Interviewer: The target is mitochondrial zinc maintenance protein 1 from Pucciniales.

Target sequence: MTRSGILRHQAVKVYKQLIRLSDHYPDPSYNLAGKTRECFRSTMSRLEGIQDGTLREEELAKSISKAIFIRKEVEALIFLSRYRELKRRYGDTRHSPN

Starting minibinder: NEEEEEEEELMREGRRLMAELAREMKNLPRLMAFIARRRRRNGESGDDIEEDRREIIRQEQRMARIFRKINEVLDKLLSQ

The two are predicted to dock like this:
């Protein structure tokens, strides 16, 4: 597998992970799945316009790094939203060190 | 370049907001423990119950503000 093929596989993987996470996004009014699909389409279209193969691979790698960051932020938001909901509903953590 | 610097600034702001959110999450059990302890000591006075409700609302409002700011950062990153 070429470096370009590896990077494309990574990009698809991260964007699919984001789309799957969108079902759990804490803000139901925010269309995370739609925004993610448009971001991926726009990014891939921009990269196709880059003539220099080395530069194109560098830009793809940067886009993957940004997508990974977004995924991690979304995962943290989902986790913290669920944690906050549990604490509010039950109000008691039997092992909490407060 | 300017676009790369803007993205880095957005990611730094996102990390800063996540740290602020984590701190607020730690404050919630502390607030609930304080409320429980005061009620054991003083009983369930109407003034204390109303003060507890206001403090819980303030905490929830802080959390909501942080979530909105994080959503704005993510939207900017996804819109580039």
């Amino acid at each position: 597998m070429t470096r370009s093929g590896i990077l494309r596989h990574q990009a698809v993987k991260v964007y699919k992970q984001l789309i799957r996470l969108s079902d759990h996004y804490p803000d139901p009014s925010y269309n995370l799945a739609g925004k993610t699909r448009e971001c991926f389409r726009s990014t891939m279209s921009r990269l196709e316009g880059i003539q220099d193969g080395t530069l194109r691979e560098e830009e793809l790698a940067k886009s993957i790094s940004k997508a990974i960051f977004i995924r991690k932020e979304v995962e943290a938001l989902i986790f913290l939203s669920r944690y906050r909901e549990l604490k509010r509903r039950y109000g008691d953590t039997r092992h909490s060190p407060n | 370049n300017e676009e790369e610097e803007e993205e880095e600034e957005l990611m730094r702001e996102g990390r800063r907001l996540m740290a602020e959110l984590a701190r607020e999450m730690k404050n919630l059990p502390r607030l609930m423990a304080f409320i429980a302890r005061r009620r054991r000591r003083n009983g369930e006075s109407g003034d204390d119950i109303e003060e507890d409700r206001r403090e819980i609302i303030r905490q929830e409002q802080r959390m909501a503000r942080i979530f909105r700011k994080i959503n704005e950062v993510l939207d900017k990153l996804l819109s580039q």

All structures, and all gains, losses or ties in binding, are computed rather than measured.

The first mutant is G14V, where the binder's Gly14 only grazes target Glu73. What is your best estimate: does this strengthen, weaken or preserve binding?

Designer: Strengthens, by this estimate. The pose shifts, and Val14, on the first helix, rests against target Phe69 and Glu73. Valine probably fills space that glycine leaves empty. This mutant becomes the reference, the best design so far, on which further replacements are made and judged.

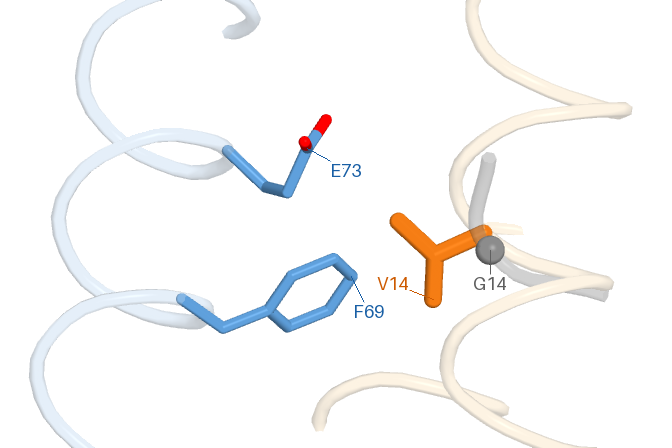
G14V beside target Phe69 and Glu73, with the old side chain gray, the new one orange and target residues blue. Dashes in these pictures mark polar contacts in a single prediction; the discussion ignores those that don't recur across predictions.

Interviewer: I56L changes a second-helix isoleucine that brushes target Arg89. Is the target predicted to be bound less tightly?

Designer: No, about equally tightly in the prediction. Leu56 finds no lasting partner, so this position seems peripheral. The reference stays.

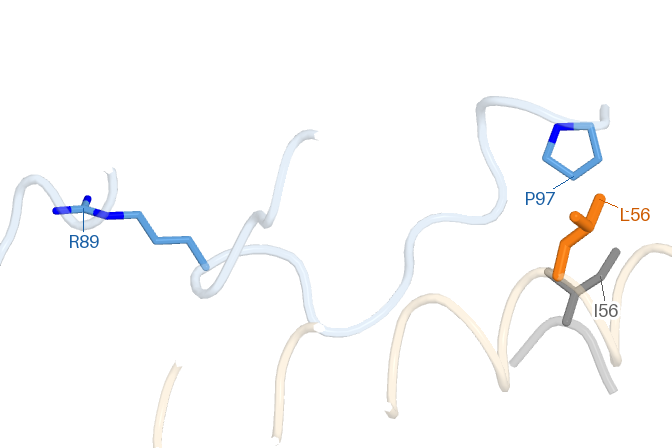
I56L with target Arg89 and Pro97.

Interviewer: Next come M25L, E60W and I70L. Met25 lies against target Leu80, Tyr83 and Leu86, Glu60 forms a salt bridge with target Arg89, and binder Ile70 meets target Leu77. Does the modelled binder attach better?

Designer: No, it is predicted to attach far less well. Leu25 keeps only target Leu80, Trp60 leans on target Arg84 with no salt bridge, and Leu70 scarcely reaches target Leu77. Lost charge pairing and looser packing may both contribute.

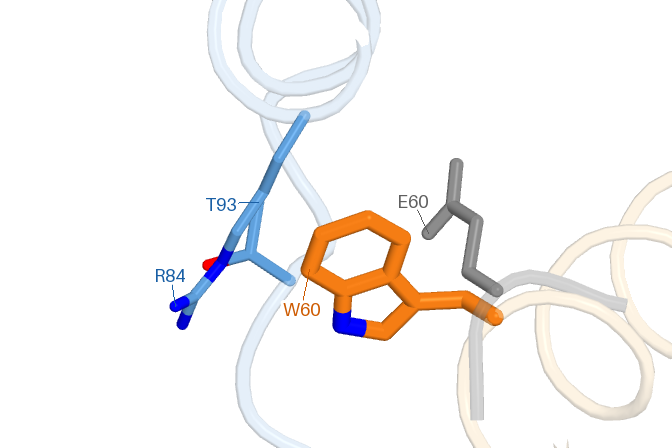
E60W with target Arg84 and Thr93, the old binder overlaid on the new pose.

Interviewer: Take N71A, D75E and L77Q, on the second helix. Asn71 hydrogen-bonds to target Tyr25 and Asp27, while Asp75 bonds to target Tyr30 and pairs with Lys35. Binder Leu77 touches target Phe69 and Ile70 and has a backbone hydrogen bond with Lys66. Do you estimate stronger, weaker or preserved binding?

Designer: Much weaker, by this estimate. No reliable pose emerges, so the new contacts are unknown. Disturbing a polar network while making a hydrophobic contact polar is a plausible cause.

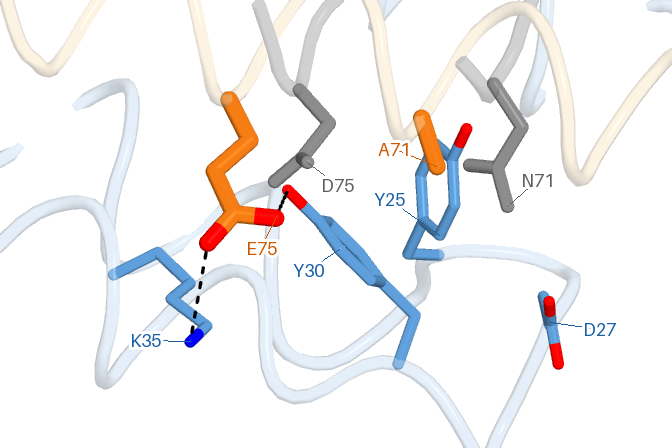
N71A and D75E with target Tyr25, Asp27, Tyr30 and Lys35.

Interviewer: M25N and P29F replace the methionine on target Leu80, Tyr83 and Leu86, and a first-helix proline with no stable contact. Should we expect looser binding?

Designer: No, tighter binding is predicted. In a shifted pose, Phe29 lies against target Tyr83 and Lys87, and binder Leu28 reaches target Arg84, while Asn25 only skims the surface. The new aromatic contact may outweigh the lost methionine packing, though the replacements aren't separated. Both enter the reference.

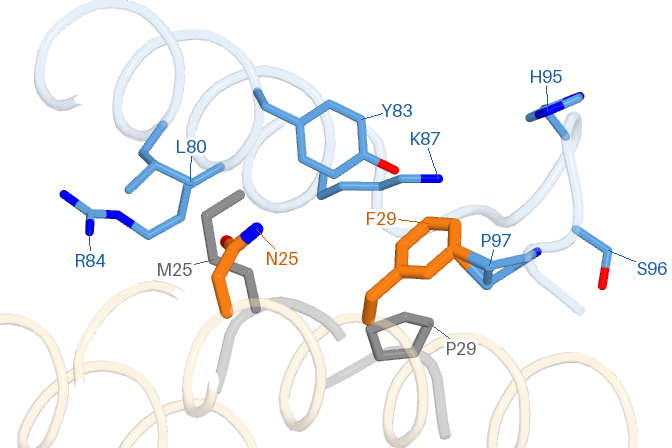
M25N and P29F with target Leu80, Tyr83, Arg84 and Lys87.

Interviewer: E4W, R15F and A36V all sit on the first helix. Glu4 pairs with target Lys62, Arg15 rests on target Phe69, and Ala36 touches target Thr93. Is attachment predicted to improve?

Designer: No, it is predicted to be far poorer. Trp4 touches target Lys62 but cannot pair with its charge, Phe15 hardly meets target Phe69 and Glu73, and Val36 loses contact. Added hydrophobic bulk apparently fails to compensate for what is removed.

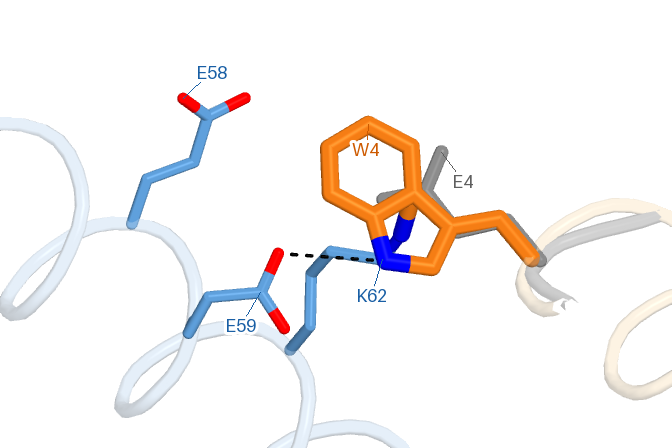
E4W with target Glu58, Glu59 and Lys62.

Interviewer: Consider E4D, I70T and L74A. Glu4 has that salt bridge, binder Ile70 sits on target Leu77, and Leu74 lightly touches target Tyr25, Tyr30, Ile70, Val74 and Leu77. What is your estimate for binding?

Designer: It weakens sharply, by this estimate, and the binder cannot be placed with confidence. I suspect that shrinking neighbouring hydrophobic side chains strips the second helix of surface it needs to bury.

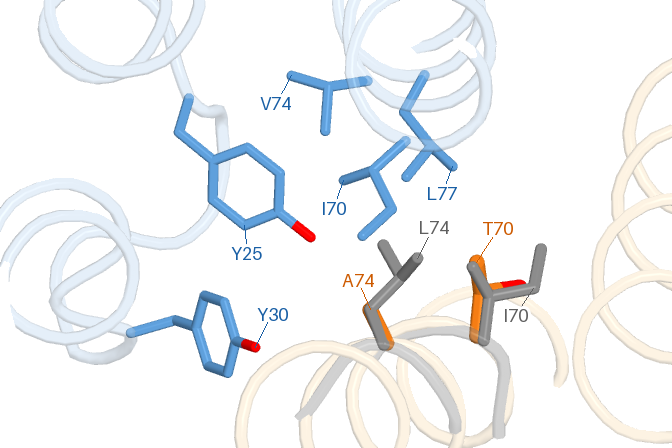
L74A and I70T with target Tyr25, Tyr30, Ile70, Val74 and Leu77.

Interviewer: L21Y and N71W replace the leucine on target Leu80 and the asparagine bonded to target Tyr25 and Asp27. Will the modelled hold be less tight?

Designer: No, it is predicted to be about as tight. Tyr21 touches target Leu77 and Leu80 and hydrogen-bonds to Ser81 and Arg84. Trp71 keeps the bond to target Tyr25 and spreads over nearby hydrophobic residues, but gives up Asp27. Gains and losses may cancel, and neither replacement is kept.

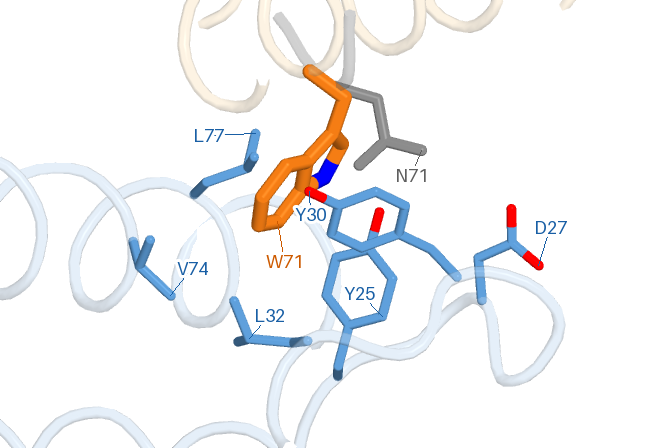
N71W with target Tyr25, Asp27, Tyr30, Leu32, Val74 and Leu77.

Interviewer: M63I and L78F are on the second helix. Met63 touches target Arg84, and Leu78 sits among target Lys35, Cys39 and Ile70. Is this mutant expected to attach better?

Designer: Yes, it attaches better in the prediction. Ile63 stays on target Arg84, while Phe78 retains the leucine's partners and adds target Leu32. Elsewhere, Asn25 gains a hydrogen bond to the backbone of target Leu80. The larger ring may fill its site more completely, though Ile63 could also contribute. Both join the reference.

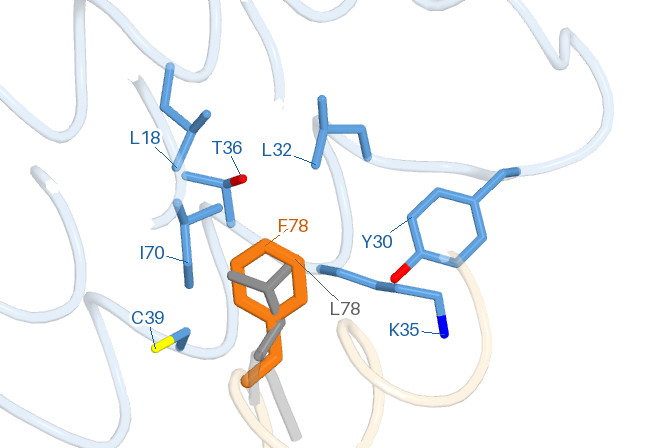
L78F with target Leu32, Lys35, Cys39 and Ile70.

Interviewer: Now I70R and L77Y. Binder Ile70 contacts target Leu77, and binder Leu77 contacts target Lys66, Phe69 and Ile70. Would you estimate that binding strengthens, weakens or holds?

Designer: It weakens greatly, by this estimate, with no trustworthy pose to inspect. Arginine brings charge to a hydrophobic contact, and tyrosine may be too bulky for the leucine's place. Either could be responsible.

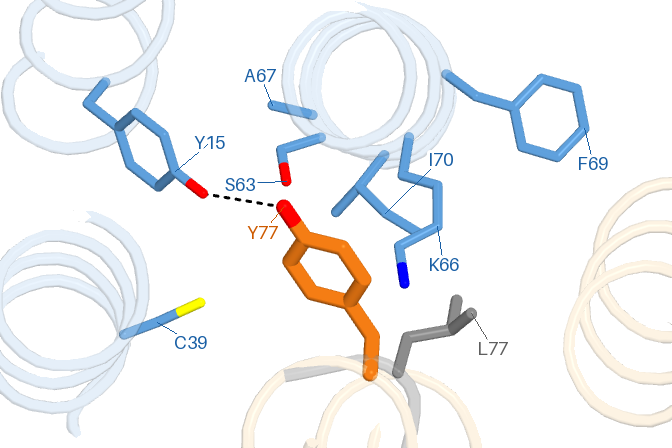
L77Y with target Lys66, Phe69 and Ile70.

Interviewer: With N25H and M32F, we replace Asn25, which hydrogen-bonds to target Arg84 and the Leu80 backbone, and Met32, which touches target Arg88. Is predicted binding less tight?

Designer: No, it is computed to be much the same. His25 still bonds to target Arg84 and rests on Leu80, while Phe32 meets target Lys87 and Asp92. This looks like an even exchange, so the reference stands.

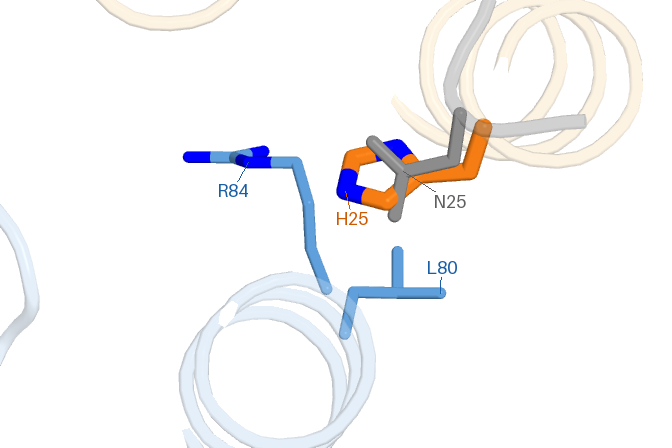
N25H with target Leu80 and Arg84.

Interviewer: A22F and N71M change an alanine against target Leu80 and the asparagine that bonds to target Tyr25 and Asp27 and touches Tyr30. Does the prediction show better attachment?

Designer: No, it shows poorer attachment. Phe22 still reaches only target Leu80, and Met71 touches target Tyr25 and Asp27 without hydrogen bonds. Binder Leu28 and Phe29 also lose target Arg84. The missing bonds may matter, as may crowding by the new ring.

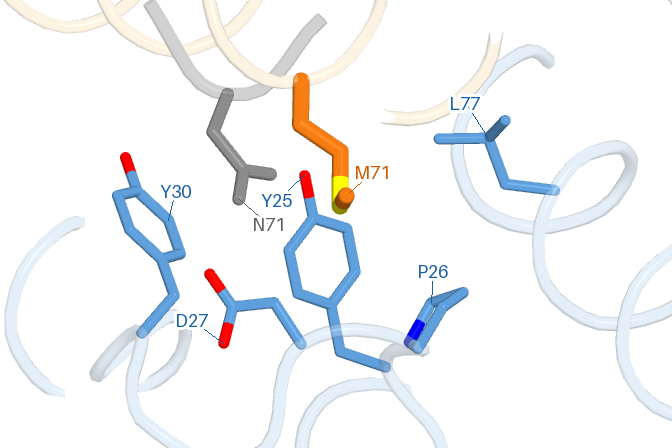
N71M with target Tyr25, Asp27 and Tyr30.

Interviewer: What about V14W, R37N and I63Q? Val14 lies on target Phe69 and Glu73, Arg37 has no regular partner, and Ile63 meets target Arg84. Which way does your estimate go?

Designer: Toward weaker predicted binding. Trp14 hydrogen-bonds to target Glu73 and touches Val74 but leaves Phe69. Gln63 bonds to target Arg84, and Asn37 stays free. Binder Glu7 and Glu60 lose their salt bridges, so accommodating the new side chains may cost more than their hydrogen bonds return.

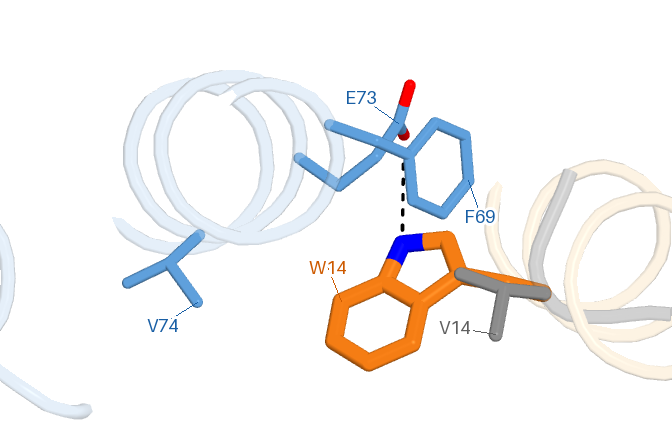
V14W with target Phe69, Glu73 and Val74.

Interviewer: E4D and E7T alter the glutamates paired with target Lys62 and Lys66, respectively. Do you expect the target to be held less tightly?

Designer: No, about equally tightly, as modelled. Asp4 keeps its salt bridge, while Thr7 barely reaches target Lys66, suggesting that pairing is dispensable. It also points to I70T or L74A as the likelier trouble in the earlier mutant containing E4D. The reference is unchanged.

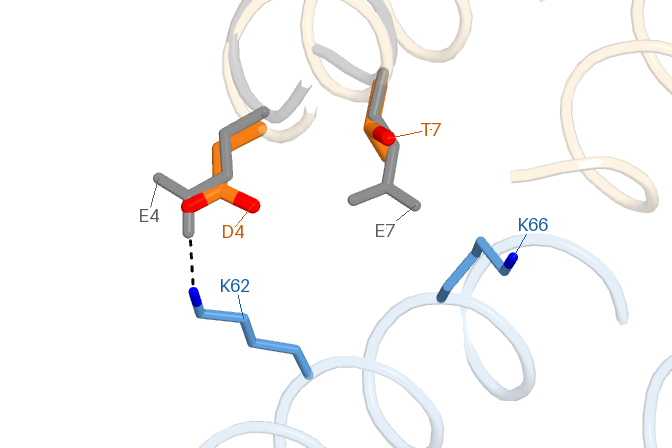
E4D and E7T with target Lys62 and Lys66.

Interviewer: Next are R15K, F67H and L74F. Arg15 rests on target Phe69, Phe67 on target Tyr25, Pro26, Asp27 and Leu77, and Leu74 just brushes target Tyr25, Tyr30 and Ile70. Is the binder predicted to attach better?

Designer: Yes, better attachment is predicted. Lys15 adds a salt bridge with target Glu73. His67 keeps the old ring's neighbours and hydrogen-bonds to target Tyr25. Phe74 settles against target Tyr25, Ile70, Glu73, Val74 and Leu77. Fuller packing and added polar pairing could each help, and all three replacements pass into the reference.

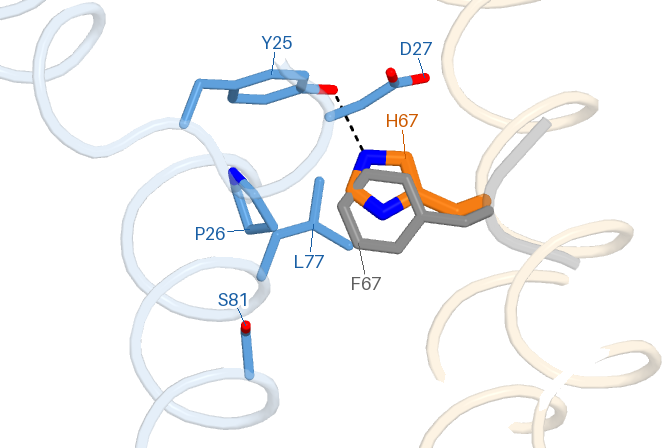
F67H with target Tyr25, Pro26, Asp27 and Leu77.

Interviewer: L21N, M32F and A33D replace the leucine on target Leu80, the methionine on target Lys87 and Arg88, and an alanine without lasting contact. Is your estimate stronger, weaker or preserved binding?

Designer: Preserved, by this estimate. Asp33 pairs with target Lys87 and Phe32 keeps the methionine's partners, but Asn21 makes only glancing contact, and Asn25 and His67 lose hydrogen bonds. These may offset each other. Nothing is carried forward.

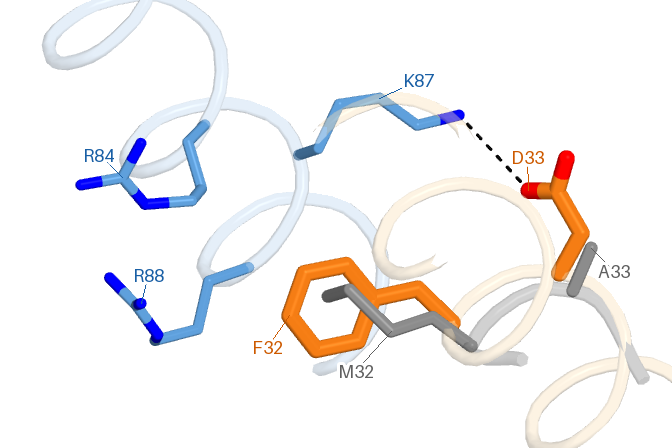
M32F and A33D with target Arg84, Lys87 and Arg88.

Interviewer: And M32F alone, replacing that methionine on target Lys87 and Arg88? Does modelled binding loosen?

Designer: No, it is predicted to stay about level. Phe32 touches the same residues. Either side chain can presumably lie along their hydrocarbon stems, so the reference keeps methionine.

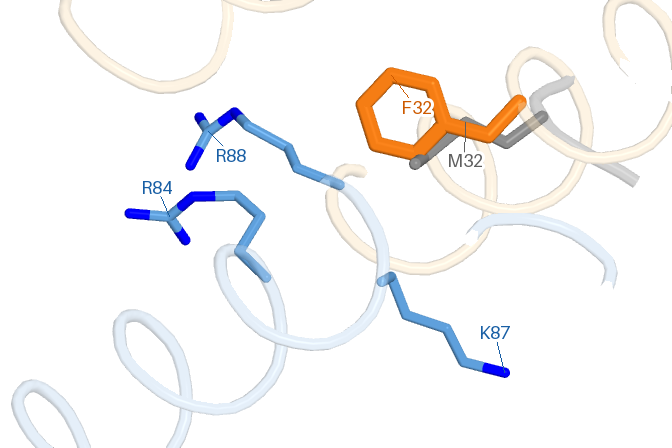
M32F with target Arg84, Lys87 and Arg88.

Interviewer: Suppose E3R and M11I accompany M32F. Glu3 has no settled contact, Met11 touches target Lys66 and Phe69, and Met32 is as before. Would you predict better attachment?

Designer: No, I predict about the same. Arg3 meets the like-charged target Arg46, Ile11 keeps only target Phe69, and Phe32 retains its partners. Binder Glu7 and Lys15 lose salt bridges. The contacts don't explain why this costs so little. The reference stays.

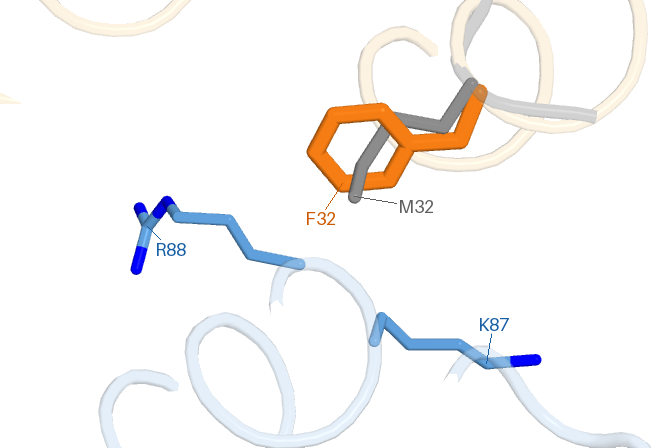
M32F with target Lys87 and Arg88.

Interviewer: Take V14K, K15R and E60R. Val14 and Lys15 both contact target Phe69 and Glu73, and Glu60 pairs with target Arg88. What do you estimate happens to binding?

Designer: It weakens greatly, by this estimate. Lys14 pairs with target Glu73 but leaves Phe69, the pose shifts, and neither Arg15 nor Arg60 holds a contact. Reversing the charge beside target Arg88 is probably unfavourable, and losing the valine's packing may add to that.

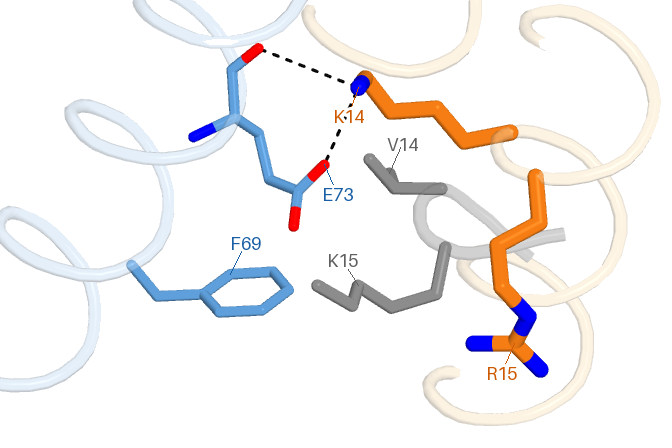
V14K and K15R with target Phe69 and Glu73.

Interviewer: Which design comes out best overall?

Designer: The reference carrying G14V, R15K, M25N, P29F, M63I, F67H, L74F and L78F. It is predicted to bind far better than the start, with a confidently modelled interface.

Its sequence: NEEEEEEEELMREVKRLMAELARENKNLFRLMAFIARRRRRNGESGDDIEEDRREIIRQEQRIARIHRKINEVFDKLFSQ

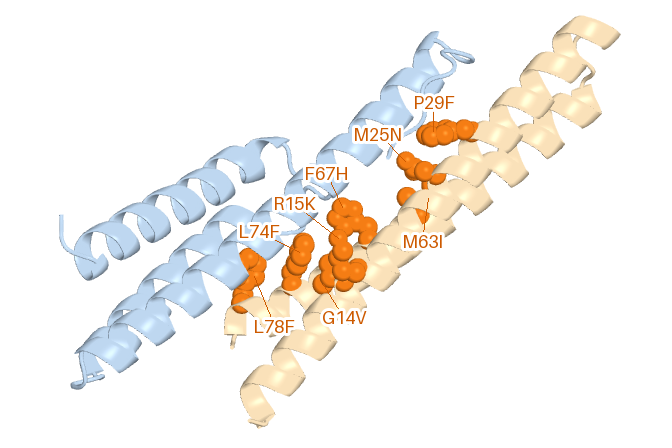
The final complex, with the target pale blue, the binder pale orange and side chains that differ from the start as orange spheres.

Interviewer: What does this target want from a binder?

Designer: The predictions favor hydrophobic packing from both helices. On the first, that means compact Val14 against target Phe69 and Glu73, and aromatic Phe29 against target Tyr83 and Lys87. On the second, they favor aliphatic Ile70 and Leu77, with Phe74 and Phe78 covering the target surface around Tyr25, Leu32 and Ile70. Only the valine's benefit is isolated, since the other gains come in groups.

Around that packing, they favor hydrogen-bonding side chains at binder position 25, facing target Arg84, and at 67 and 71, facing target Tyr25. Acids at binder positions 4, 60 and 75 complement target Lys62, Arg88 and Lys35. Binder positions 7, 32 and 56 tolerate the replacements tried.

With the same caution about grouped replacements, the predictions argue against tryptophan or lysine at binder position 14, removing the acid at 4 or 60, losing hydrogen bonding at 71, and disturbing the binder's Ile70 or Leu77.